# Side-chain preferences of a minibinder against a Lactococcus FMN reductase-like protein

A lone arginine, carried on a helix beside a methionine, was the most distinctive residue of the site examined here. The target was an NADPH-dependent FMN reductase-like domain-containing protein from Lactococcus, and the binder was a helical miniprotein of 85 residues.

Target sequence: MKYLLLNGSIVGKKTRTMLDTFNVYLENQVLDNDLIELIDLRNKQINFSDGRHWQDNQGDTLEVLQKIMAADVIILGVPTYQASIPAPLKNIFDLLPEGAFYQKTVGFLVSAGTAKHFLVMEFQLKPILSFMKANTLSNYVFAQDSDFNGSKIDSDAIRMRLASYAEDVKVISEAYRNQIKKQENSYGF

Starting binder sequence: GEMDSEAAIQAMENAPIEQLTTLEQMKAVLDTLATIYQYVMRKFKQSGGEEAEMYDRQADRVEELMQRLAAQAQKEGVPEEALSQ

Modelled complex:
Amino acid sequence: MKYLLLNGSIVGKKTRTMLDTFNVYLENQVLDNDLIELIDLRNKQINFSDGRHWQDNQGDTLEVLQKIMAADVIILGVPTYQASIPAPLKNIFDLLPEGAFYQKTVGFLVSAGTAKHFLVMEFQLKPILSFMKANTLSNYVFAQDSDFNGSKIDSDAIRMRLASYAEDVKVISEAYRNQIKKQENSYGF
Amino acid sequence: GEMDSEAAIQAMENAPIEQLTTLEQMKAVLDTLATIYQYVMRKFKQSGGEEAEMYDRQADRVEELMQRLAAQAQKEGVPEEALSQ
């Protein structure tokens, strides 16, 4: 399977740190033929969406879109401090075609200041991904500022949830892919 | 103070969340769930072993309740900004 870890923040390091820590646990779980890539939008020059076909983009924009389109599993790093989807991540969705997440499993690592982060997840992010045909995971790992010391995770509890989430992501995404294969075989192909 | 989080979660699990029809009802449930979640996550972070596992499972149960509330609010056409007030 192809896993893409996508950091949706261009400011701060908390969601990147969560993704890096998650990646350590995911690498211990995956099969020999699995690929894991991490893309940090902070390090990319992404043009604003302007209505062109997604394949007509160039440079970093096209590269990022191609990696998303090719991935089987996507884990989004989502800072929700502004009570909304991060602008860089929203722009990526606007650059992609409507069915971009068809047959993909999508999980989330979320940083926020309050427990009301679930409103952004349930009312904004998950509905967009559902419209784009994603298999979205119902649960996610949430971390607050107090869980960090500077840019490092300073909470055994959050590290434990990241490890458990890596197992869940692998199990659920493999089950989903197996279900897709069974349905294709039921239609004779 | 100290909360009986298991009793609070069970009460919310037994509540008829899918029958709520007003913004006031949904905000009251949201505020209750947020309070329970903050308590449970604090206890989870302060504990270890079996106690931490219990609070971790309680956190998952509260998250499921929040998802049930969000689904009901969406079904009734309640906008996110109204709930966030």

All structures and binding changes were computed rather than measured, reflecting how a predictive model rated each variant's interface. Each design was made from, and compared with, the best one so far, termed the incumbent. Mutations always refer to the binder.

## 1. E80L

With E80L, the binder was predicted to hold the target more loosely. The mutation replaced a carboxylate on helix 4 with a hydrophobic side chain. Neither this design nor the start could be placed reliably on the target, so no contact explained the result.

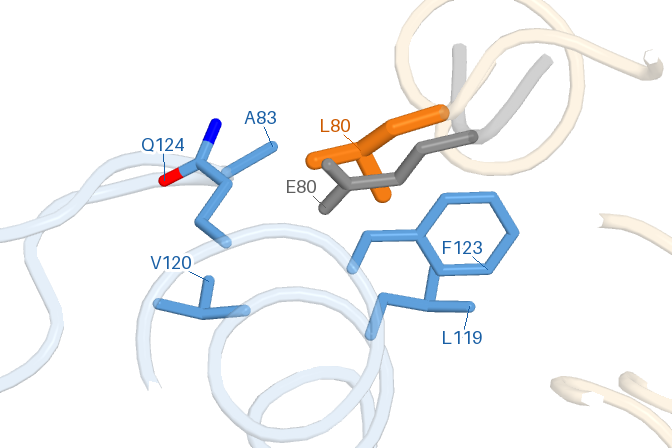
E80L, with the old side chain in gray, the new one in orange, and target residues A83, L119, V120, F123 and Q124 in blue. In every panel, a dashed line is a polar contact in that particular model; the discussion ignores those that don't recur across predictions.

## 2. A70V

A70V made a worse binder in the prediction. The β-branched valine generally suits a helix less well than alanine, which may have mattered in helix 3, but the binding geometry remained too uncertain to interpret.

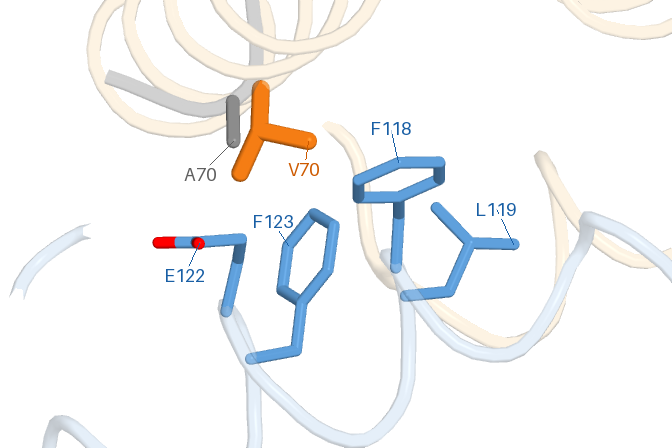
A70V beside target residues F118, L119, E122 and F123.

## 3. A70L

A70L was a predicted loss for binding. Leucine is well suited to helices, so helix propensity alone could not account for both results at this position. Again there was no dependable model of the complex, and the starting design remained the incumbent.

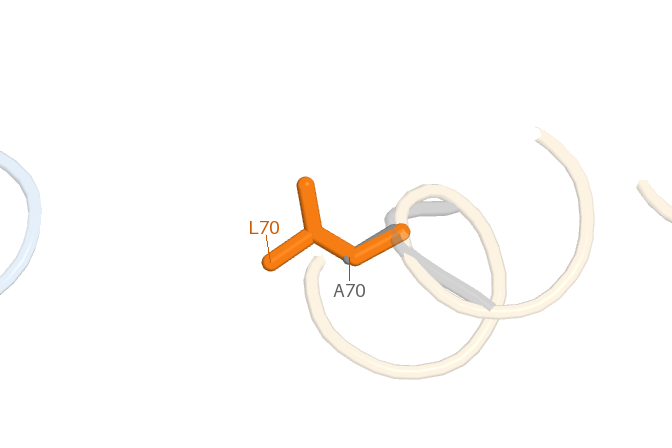
A70L, with the old binder superimposed on the new pose and no target residue near enough to be drawn.

## 4. Q38D/Q67R

The main point about Q38D/Q67R was that it greatly strengthened the modelled interaction. The binder now adopted a well-defined position. On helix 2, D38 formed a hydrogen bond with target Q144. On helix 3, R67 lay against target E122 and hydrogen-bonded to the backbone of target S138, although it also approached the like charge of target K126.

Aspartate is a good acceptor for a glutamine amide, and arginine is a long donor able to reach backbone carbonyls, so the pair plausibly anchored both helices. Their separate contributions could not be resolved. This design became the incumbent.

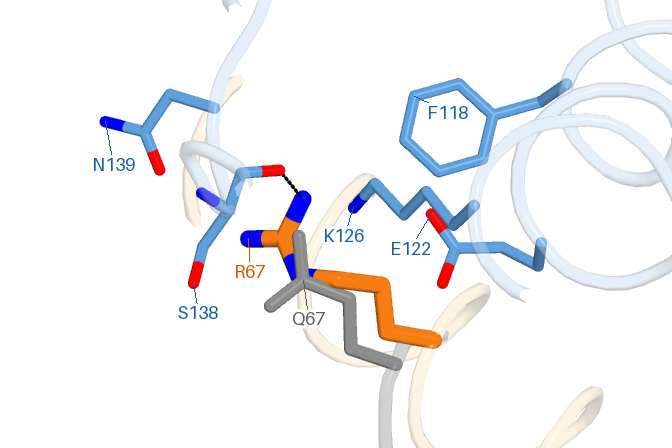
Q67R among target residues F118, E122, K126, S138 and N139.

## 5. M41L/E63Q

With M41L/E63Q, the binder was expected to bind far more loosely. M41, on helix 2, had only grazed target I158 and R161, and L41 retained just the marginal contact with R161. E63, on helix 3, had rested against target F118 and formed a salt bridge with R161, whereas Q63 instead hydrogen-bonded to the backbone of target Y140.

Binder R67 gained packing against target S138, but helix 2 lost the hydrogen bonds from D38 to target Q144 and from K45 to the target backbone at S146 and D154. The disturbance thus appeared to spread beyond the mutated positions, and it could not be assigned to either alone. Both mutations were discarded.

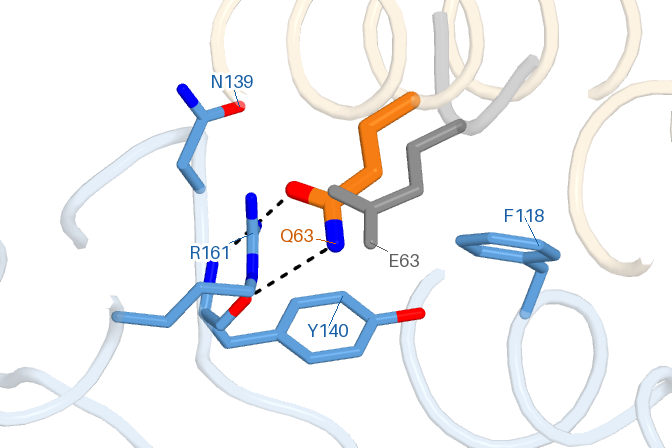
E63Q with target residues F118, N139, Y140 and R161.

## 6. A73Y

A73Y brought essentially no change in predicted binding. On helix 3, the tyrosine packed against target F123, which the alanine had scarcely reached. Binder P79 and A82 also met F123, and binder M66 met target L119. However, binder E80 lost its packing with L119 and F123 and its hydrogen bond to the backbone of target V120. The gains and losses apparently cancelled, and A73 was retained.

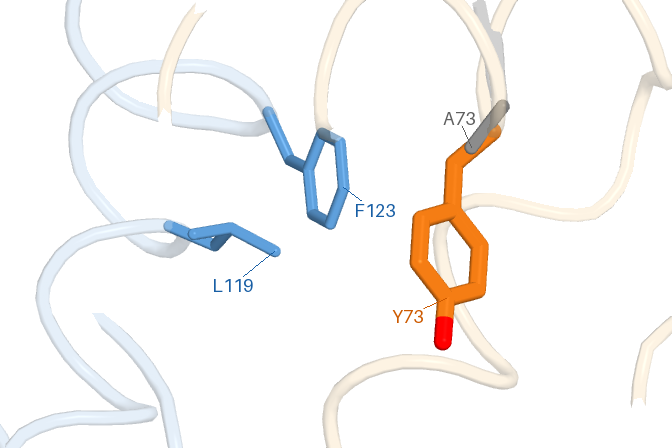
A73Y next to target residues L119 and F123.

## 7. K45T/R67I

K45T/R67I was a large loss for computed binding. In the incumbent, K45 on helix 2 had hydrogen-bonded to the target backbone at S146 and D154 and lain along S155, while R67 on helix 3 had engaged target E122 and S138. With both replaced, the binder could no longer be positioned reliably. The short, β-branched replacements probably could not bridge to the target backbone, although neither mutation was tested alone. The incumbent stood.

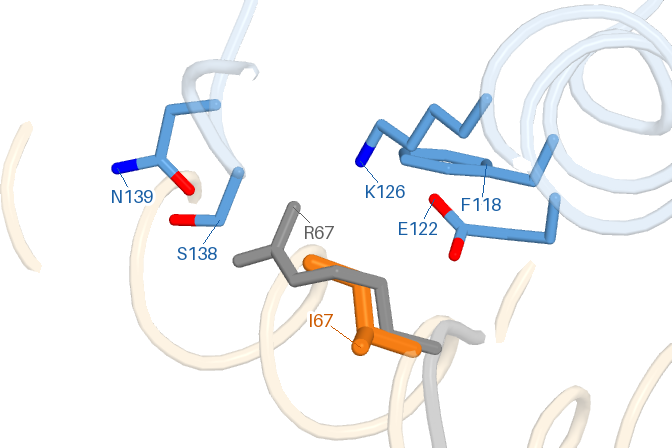
R67I with target residues F118, E122, K126, S138 and N139.

## 8. D56N

The notable feature of D56N was that it strengthened the predicted interaction. D56, on helix 3, had formed a salt bridge with target R161, and N56 replaced this with a neutral hydrogen bond. Binder E63 already paired with the same arginine, and binder D60 lay a helical turn from position 56. Removing a charge may therefore have eased repulsion among the clustered acids while preserving a polar contact. D56N was carried forward.

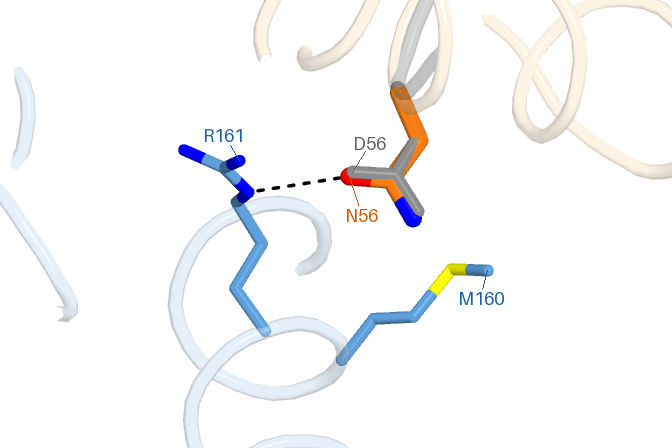
D56N beside target residues M160 and R161.

## 9. E53V

With E53V, the design was predicted to bind much like the incumbent. E53, on helix 3, had only brushed target M160, and valine made no persistent contact with the target. The position seemed too peripheral for this change in chemistry to matter, and the mutation was not kept.

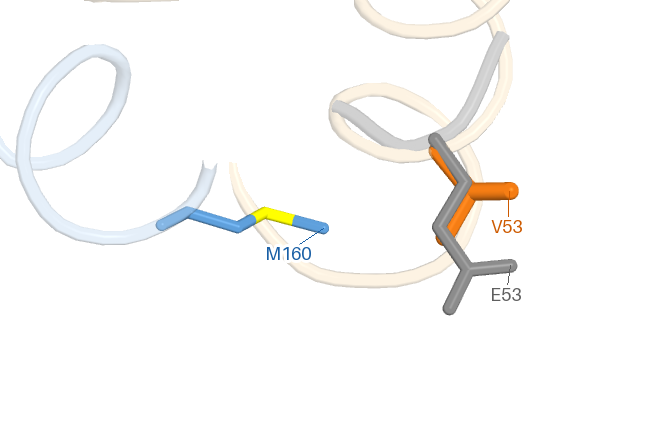
E53V and target residue M160.

## 10. A70L

A70L, now in the Q38D/D56N/Q67R background, gave no appreciable change in modelled binding. A70 had sat against target E122 and F123, and leucine additionally reached L119. Binder M66 and R67 gained packing with target L119 and F118, respectively, and binder K45 gained a salt bridge with target D154.

In exchange, K45 lost its hydrogen bond to the backbone of target S146, and binder Q74 lost both its hydrogen bond to the E122 backbone and its packing with F123. The added bulk seemed to redistribute contacts without improving the fit, so A70 stayed.

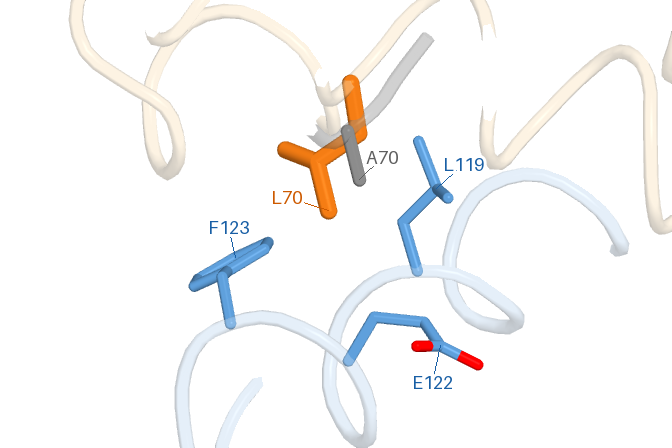
A70L against target residues L119, E122 and F123.

## 11. D31S

D31S was roughly binding-neutral in the prediction. D31, on helix 2, had formed a salt bridge with target K116, which the shorter serine only just reached. Exposed ion pairs often contribute little because water competes for both charges, and that may have applied here. The incumbent kept D31.

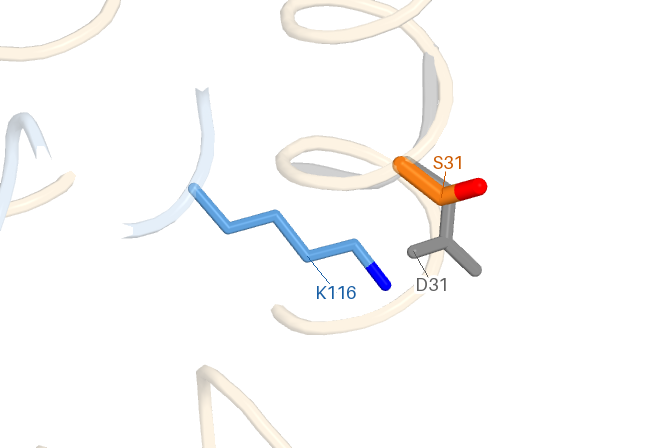
D31S opposite target residue K116.

## 12. E80L

The key observation for E80L, made this time on the Q38D/D56N/Q67R incumbent, was that it strengthened the computed interaction. E80, on helix 4, had lain against target L119, V120, F123 and Q124, hydrogen-bonding to Q124 and to the V120 backbone. Leucine gave up those bonds but kept the packing with L119, V120 and F123, and binder M66 gained contact with target A115.

A nonpolar side chain probably suited this hydrophobic patch better than a carboxylate, which is costly to strip of water. The same mutation had been unfavorable in design 1, suggesting that its benefit required an already well-positioned binder. This design became the incumbent.

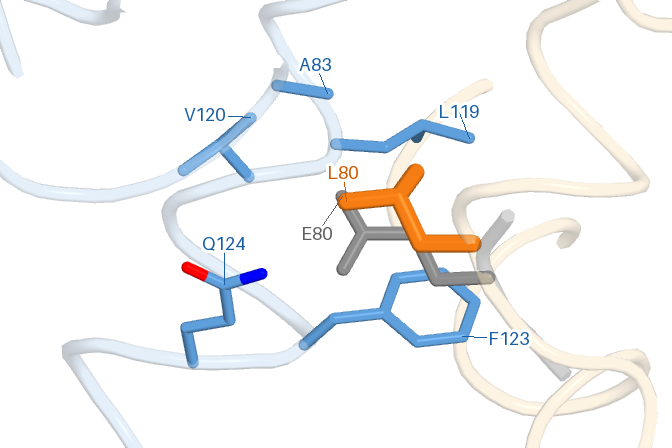
E80L among target residues A83, L119, V120, F123 and Q124.

## 13. E63Q

With E63Q alone, the binder was predicted to bind more loosely. Glutamine preserved the packing of helix 3 against target F118 but lost the salt bridge to target R161, and a new backbone hydrogen bond between binder N56 and R161 did not compensate. Because the two side chains are nearly identical in size, the result pointed to the charge. It also suggested that E63Q had contributed to the larger loss in design 5. E63 was retained.

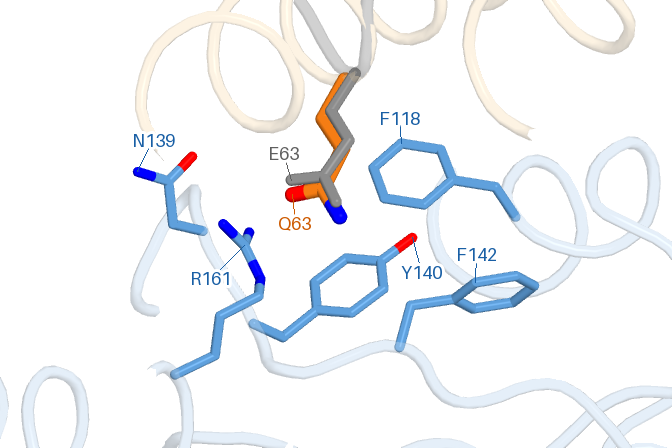
E63Q with target residues F118, N139, Y140, F142 and R161.

## 14. L30H

L30H produced a far worse binder by prediction. L30, on helix 2, had nestled against target K116 and L119, whereas the histidine variant had no trustworthy placement at all. A rigid, polar imidazole presumably matched the target leucine and the aliphatic stem of the lysine poorly, although an effect on the binder's own fold could not be excluded. The mutation was rejected.

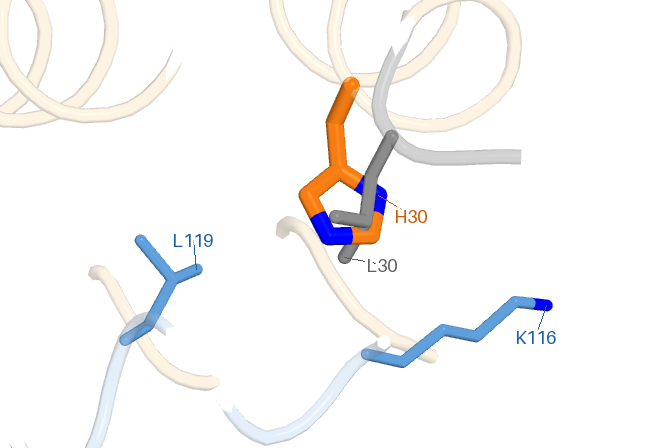
L30H beside target residues K116 and L119.

## 15. L80A

L80A was a loss for predicted binding. From helix 4, leucine had covered target L119, V120 and F123, but alanine reached only F123. Binder R67 gained packing with target F118 and a salt bridge with target E122, and binder A73 met F123, yet these did not offset the change. Position 80 therefore appeared to need size as well as nonpolar character, and L80 was kept.

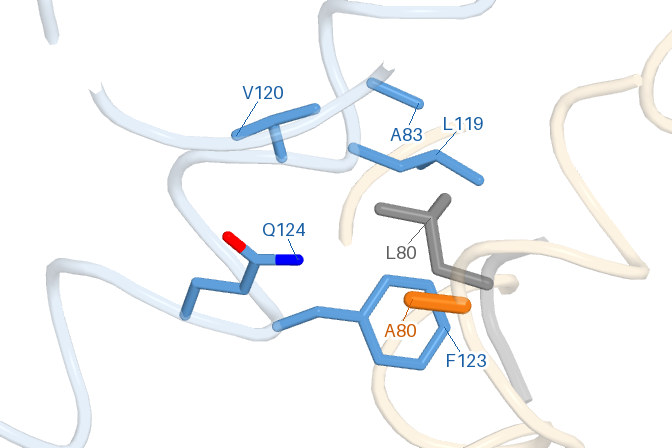
L80A with target residues A83, L119, V120, F123 and Q124.

## The final design and the preferences of the target

Design 12, carrying Q38D/D56N/Q67R/E80L, was the best overall. Its interface was modelled with confidence, and its predicted binding was far better than that of the start.

Final binder sequence: GEMDSEAAIQAMENAPIEQLTTLEQMKAVLDTLATIYDYVMRKFKQSGGEEAEMYNRQADRVEELMRRLAAQAQKEGVPLEALSQ

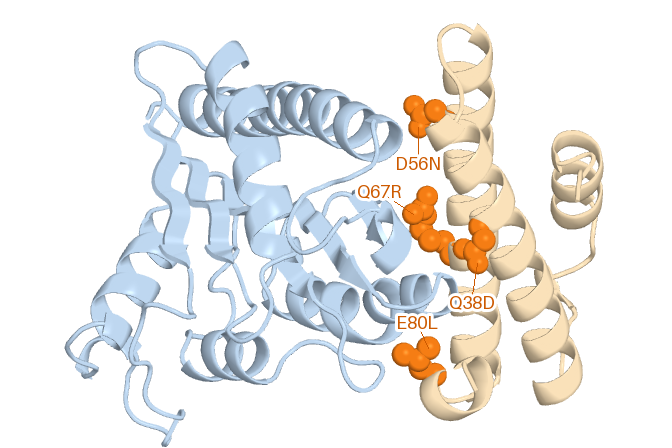
The whole final complex, with the target in pale blue, the binder in pale orange and the side chains that differ from the start as orange spheres.

The predictions favored aliphatic cover for the target surface around L119 and F123. Leucines at binder positions 30 and 80 supplied it, alongside A70 and L83. Binder Y37 and M66 lay against target A115, and binder F44 against target A157, M160 and R161, although these positions were never varied.

Around target R161, the predictions favored an acid at binder position 63 and a neutral amide at 56, with the untested D60 also forming a salt bridge. Elsewhere they favored an acceptor at position 38 for target Q144, and long, basic donors at 45 and 67 for the target backbone, though this evidence came only from paired mutations.

The changes to avoid, according to the predictions, were histidine at position 30, loss of the charge at 63, shortening 45 and 67 together and, once the binder was well positioned, an acidic or very small residue at 80. Extra bulk at 70 or 73 and removal of the acid at 31 or 53 offered no predicted advantage.